Student: The target is small ubiquitin-related modifier 2-like, from Aphidini.

Target sequence: MAGNKGDAPEHINLKVLSPDNNVINFKMRIHTPFKKLMNAYCGRTGMDKTTTRFRYDGERFNETDTPYSTRMKEGDTIEVYLEQTGGCFYFNDY

Starting binder sequence: SEEELYGFTEEEIEKMAKKAYEIIKKFKPIDLETVKKALREGIRENKEIYRRRMERLKKLKGEERRKYLQKIMQSAVHSAAIKVLGNKAEV

Tutor: The complexes we discuss are modelled, and the binding outcomes are predictions drawn from them, not measurements.

Student: The first mutant combines N46R and I49M in the binder's third helix, where neither original residue has a steady target contact. Could they cost the binder some of its grip?

Tutor: Yes, the predicted grip loosens greatly, so the starting design remains the incumbent, our best so far. The mutant has no reliable placement on the target, leaving no contacts to explain the loss.

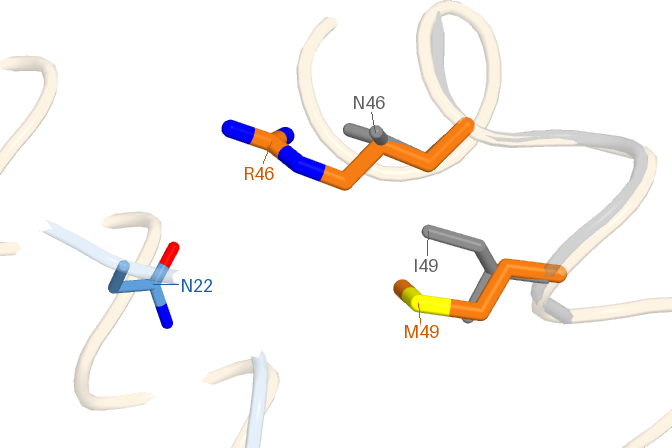
N46R and I49M overlaid on the earlier pose, with old side chains in gray, new ones in orange and target N22 in blue. Dashes in these pictures mark polar contacts in a single prediction; a bond that most other predictions lack is treated as absent in the text.

Student: What consequence does N46R have by itself, replacing only that noncontacting asparagine?

Tutor: Predicted binding becomes far weaker, again without a dependable pose. Arginine alone is enough to do harm here, perhaps because these surroundings cannot accommodate its length and charge.

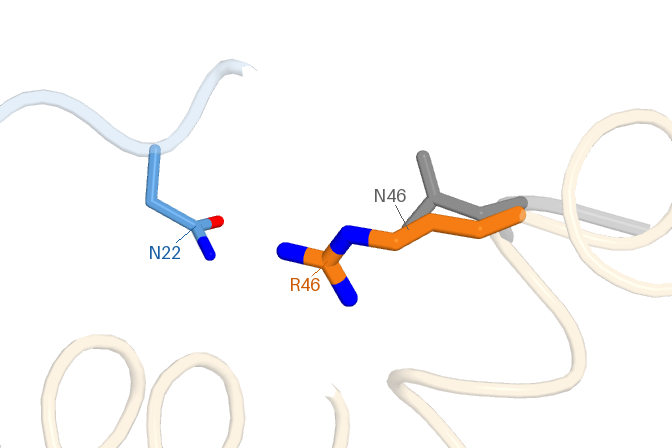
N46R overlaid on the earlier pose, near target N22.

Student: Next come N87Y, E90D and V91Q at the binder's end. N87 hydrogen-bonds through its backbone to target N25, and E90 rests against target K27. V91 pairs backbones with that lysine and nestles among target F26, M28, K36 and L37. Is this mutant stronger or weaker than the incumbent?

Tutor: Far weaker in the prediction, with no convincing pose. A polar glutamine in that largely hydrophobic pocket is a plausible cause, but the mutations are not separated.

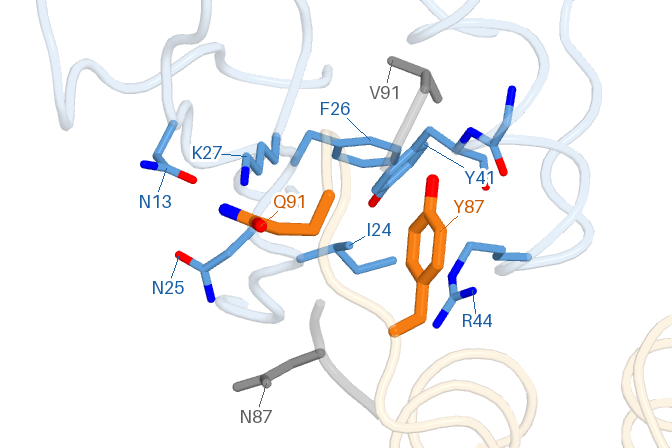
V91Q and N87Y overlaid on the earlier pose, with target residues including N25, F26 and K27.

Student: In the binder's second helix, K19 has no steady partner, while I23 touches target T45 and G46. Is the K19R, I23V mutant a better binder than the incumbent?

Tutor: Yes, it is predicted to be better, and both mutations carry forward. R19 hydrogen-bonds to the target's G46 backbone and Y90, and lies against Y90 and F91. V23 keeps the G46 contact. Binder M16 and Q74 gain target F91 and F89 respectively, though binder H78 loses its bond to target T45. Arginine's flat, hydrogen-bonding tip may suit this aromatic patch, but valine could also contribute.

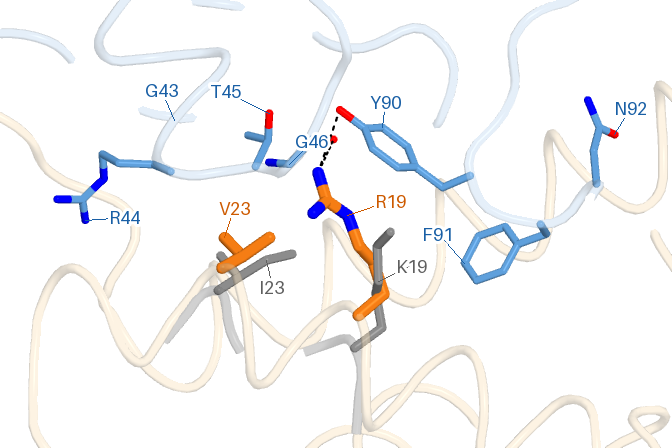
K19R and I23V, with target residues including T45, G46, Y90 and F91.

Student: Binder N46 still lacks a steady contact in this new incumbent. Is binding preserved with N46R now?

Tutor: No, predicted binding is sharply reduced, and the pose is uncertain. The second-helix changes evidently do not make this mutation tolerable.

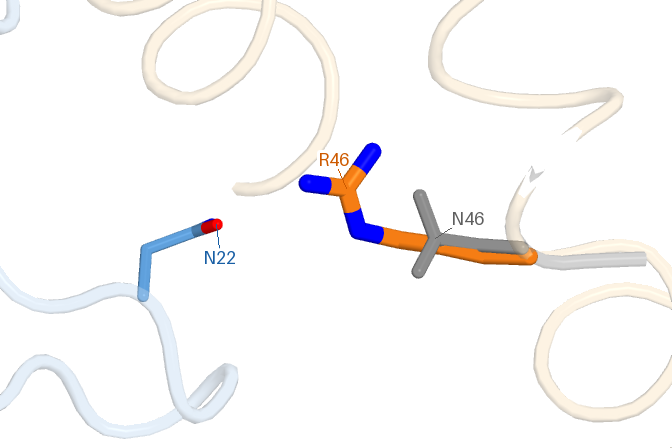
N46R superimposed on the incumbent's pose, beside target N22.

Student: Consider M16F, Q70N, N87D and A89L. M16 touches target F91; Q70 touches target F89 and F91 and hydrogen-bonds to N92. N87 pairs backbones with target N25, and A89 with target N25 and K27, while touching F26 and R44. Could these mutations loosen the grip?

Tutor: Yes, the modelled grip loosens greatly. D87 and L89 keep the backbone pairing, and L89 adds target A40, but F16 and N70 have no steady contacts. Binder K15 also loses target F91, and R19 loses target Y90. A poorer hold on the target's aromatic tail is the likely cost.

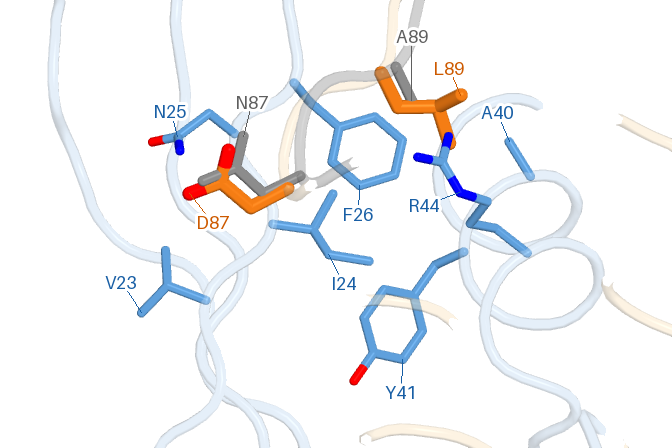
A89L and N87D, with target residues including N25, F26, A40 and R44.

Student: Binder R53, in the third helix, only grazes target D20, and binder E90 leans on target K27. What do R53A and E90L do to binding?

Tutor: It is predicted to become much weaker, with no settled pose. Each mutation removes a charge near an opposite one on the target, so lost electrostatic attraction may be responsible.

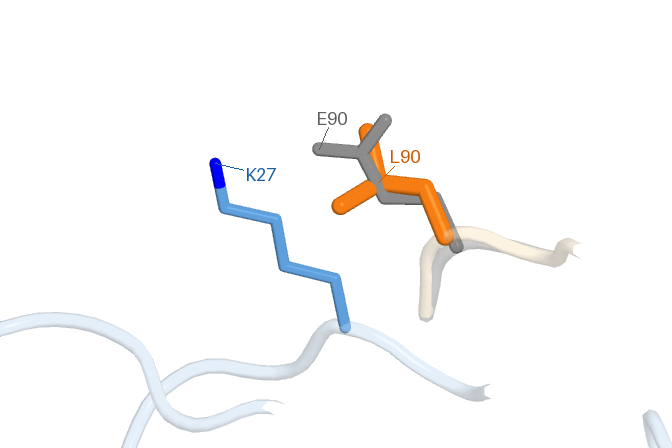
E90L beside target K27.

Student: Now N46R and I49M, at positions without steady contacts, come with K71E and H78I in the fourth helix. K71 brushes target L82 and F89, and H78 sits against target T45 and M47. Is this stronger or weaker than the incumbent?

Tutor: Stronger, by prediction, and it becomes the incumbent. R46 hydrogen-bonds to target N22, M49 skims target D20, and E71 meets target L82. I78 keeps histidine's partners and adds N22. Binder V23 shifts from target G46 to T45, while binder M16 and Q74 lose their aromatic contacts. Since R46 and I78 both reach N22, isoleucine may reshape that spot to admit arginine, though no mutant isolates this.

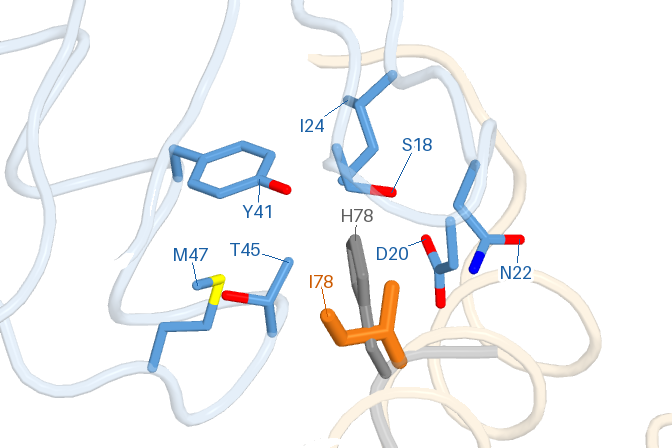
H78I, with target residues including N22, T45 and M47.

Student: Binder V23 now touches target R44 and T45, and E90 still touches target K27. Do V23I and E90W make a better binder?

Tutor: No, a far poorer one is predicted, without a trustworthy pose. The starting design accommodates I23, so suspicion leans toward replacing glutamate with bulky tryptophan beside the target's lysine.

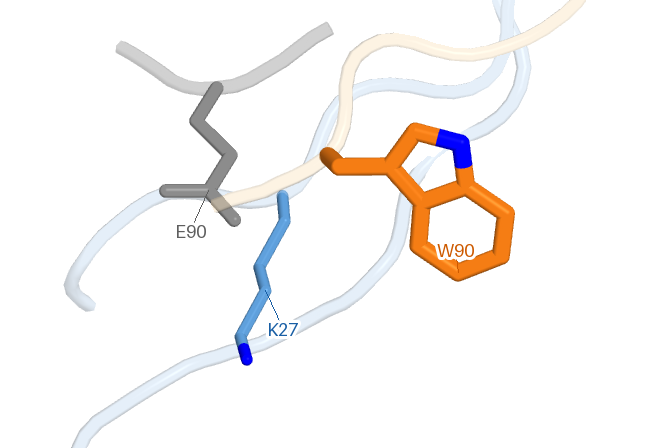
E90W overlaid on the earlier pose, beside target K27.

Student: P29 lies in a binder loop with no steady target contact. Is binding preserved with P29E?

Tutor: Preserved and improved, the prediction says, so P29E is kept. E29 makes no steady contact either, although binder V23 regains target G46. The contacts do little to explain the gain; removing proline might let the loop settle differently.

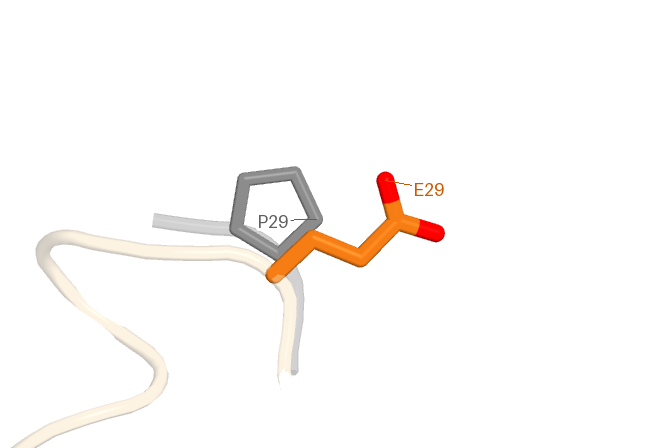
P29E, with no target residue near enough to draw.

Student: Take M73A, A81K, I82V and G86M, in the fourth helix and following loop. M73 contacts target F91, and I82 target N22 and I24. A81 grazes target R44, to which G86's backbone hydrogen-bonds. Could this set cost some grip?

Tutor: Yes, the predicted grip is much looser, and no clear pose emerges. Trimming two hydrophobic side chains, placing lysine near the target's arginine, or losing glycine's flexibility could each be to blame.

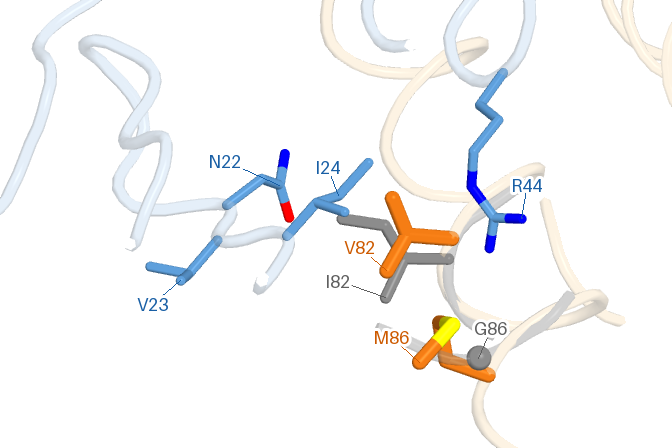
G86M and I82V overlaid on the earlier pose, with target N22, V23, I24 and R44.

Student: S79, in the binder's fourth helix, hydrogen-bonds to target N22. What consequence does S79Q have?

Tutor: Computed binding becomes weaker. Q79 hardly reaches N22 and the bond is gone, a loss that a new contact between binder Q70 and target F89 apparently cannot offset. Glutamine is probably too long to bond where serine does.

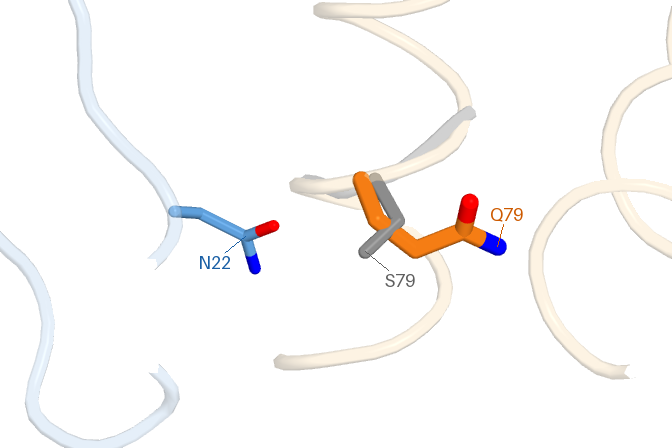
S79Q beside target N22.

Student: E12I, R56K and A80V fall in the second, third and fourth helices, all at positions without steady target contacts. Is this mutant stronger or weaker?

Tutor: It is predicted to be stronger and becomes the incumbent. I12 settles against target Y94, as do binder K15 and M73, while K56 and V80 have no steady partners. Binder Q70 gains a bond to target F91's backbone, though binder Q74, S75 and L85 lose interactions with target T45, D20 and R44 respectively. A more hydrophobic seat for the tyrosine may explain the gain, but E12I is not tested alone.

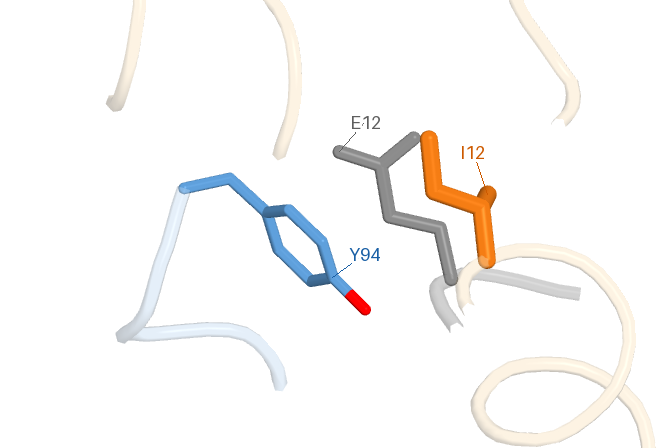
E12I beside target Y94.

Student: In the fourth helix, K67 lightly touches target Q84, and M73 spans target F91 and Y94. Is the K67L, M73L mutant better than the incumbent?

Tutor: No, it is a poorer binder in the prediction. L67 rests against Q84, and binder Q74 and S75 recover their lost contacts, but L73 reaches only F91, and binder K15 also loses Y94. Methionine's longer, flexible chain may bridge the two rings better.

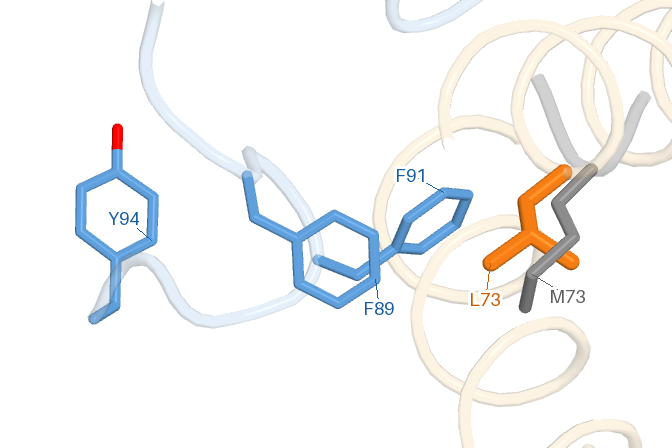
M73L with target F89, F91 and Y94.

Student: Binder I82 covers target N22 and I24. A89, in the binder's strand, pairs with target N25 and K27 and touches F26 and R44. Does binding survive I82A with A89G?

Tutor: No, it is predicted to fall steeply, with no reliable placement. Both mutations remove nonpolar packing surface, and glycine may also destabilize the strand.

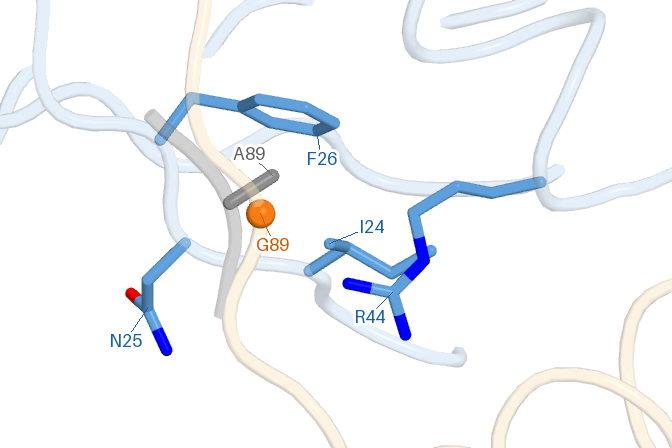
A89G with target I24, N25, F26 and R44.

Student: Binder I12 lies against target Y94. Could I12V cost some grip?

Tutor: No, the predicted grip stays about the same, and the incumbent keeps I12. V12 still contacts Y94, while binder Q70 trades packing against target F91 for C88. Either branched hydrophobic side chain seems sufficient.

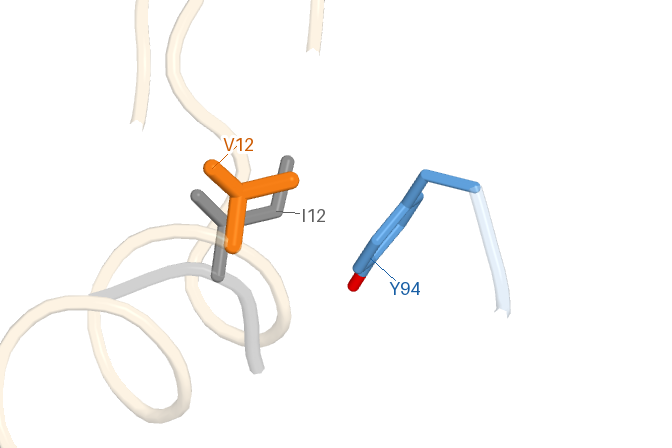
I12V beside target Y94.

Student: Binder R19 bonds to the target's G46 backbone and touches its Y90 and F91, while binder E71 hydrogen-bonds to target Q84. How do R19K and E71K affect binding?

Tutor: Modelled binding becomes far weaker, and the pose is unresolved. Lysine lacks arginine's broad, flat tip, and E71K reverses a charge, so either reversion could matter.

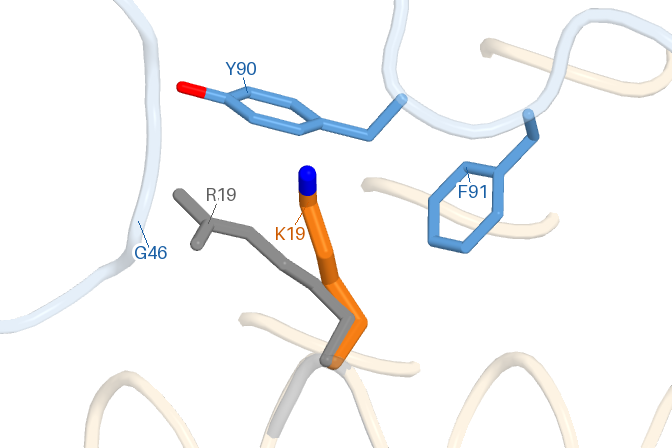
R19K overlaid on the earlier pose, with target G46, Y90 and F91.

Student: Binder I12 contacts target Y94, and S79 now only brushes target N22. Is the I12R, S79R mutant stronger or weaker than the incumbent?

Tutor: Far weaker by prediction, with no credible pose. R12 may spoil the tyrosine's hydrophobic seat, and R79 may crowd a site where glutamine already fares poorly.

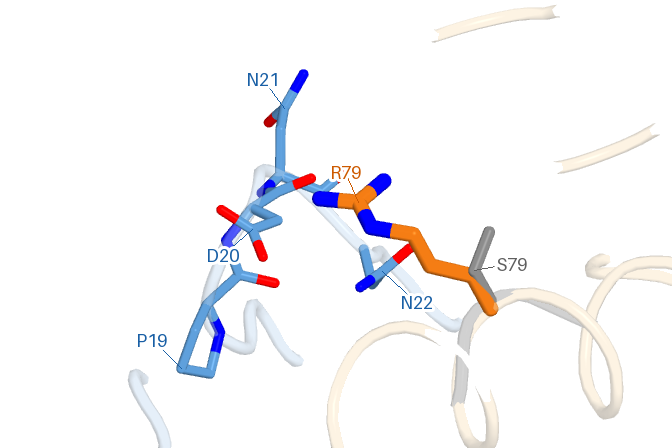
S79R overlaid on the earlier pose, with target P19, D20, N21 and N22.

Student: Which design is best overall?

Tutor: The incumbent carrying E12I, K19R, I23V, P29E, N46R, I49M, R56K, K71E, H78I and A80V. It is predicted to bind far better than the start, and its interface is modelled with confidence.

Final binder sequence: SEEELYGFTEEIIEKMAKRAYEVIKKFKEIDLETVKKALREGIRERKEMYRRRMEKLKKLKGEERRKYLQEIMQSAVISVAIKVLGNKAEV

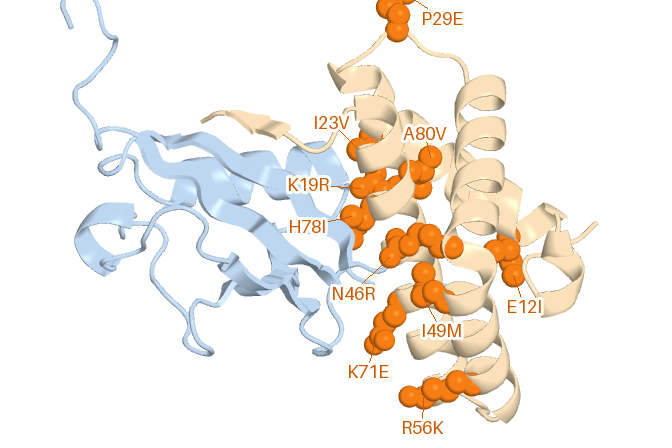
The final complex, with the target pale blue, the binder pale orange and side chains that differ from the start as orange spheres.

Student: What does this target want from a binder?

Tutor: The predictions favor a binder strand that pairs backbones with target N25 and K27, with small A89, acidic E90 beside the target's lysine, and hydrophobic V91 against target F26, M28 and L37. Nearby, target R44 takes backbone hydrogen bonds from binder G86 and K88.

In the middle, they favor hydrophobic I78 and I82 over target N22, I24, T45 and M47, with V23 and F27 against the end of the target's helix. Binder R53 forms a salt bridge with target D20, and R46 bonds to target D20 and N22, but that arginine is favored only when it arrives with M49, E71 and I78.

For the target's aromatic tail, they favor arginine at binder position 19 against Y90 and F91, methionine at 73 across F91 and Y94, and isoleucine or valine at 12 against Y94. Binder Q70 and E71 add hydrogen bonds, and glutamate is preferred to proline at 29 despite making no steady contact.

They disfavor N46R alone and long side chains at binder position 79. Less certainly, since those mutations come in groups, they argue against replacing E90, making 91 polar, shrinking 82 or 89, and returning 19 and 71 to lysine.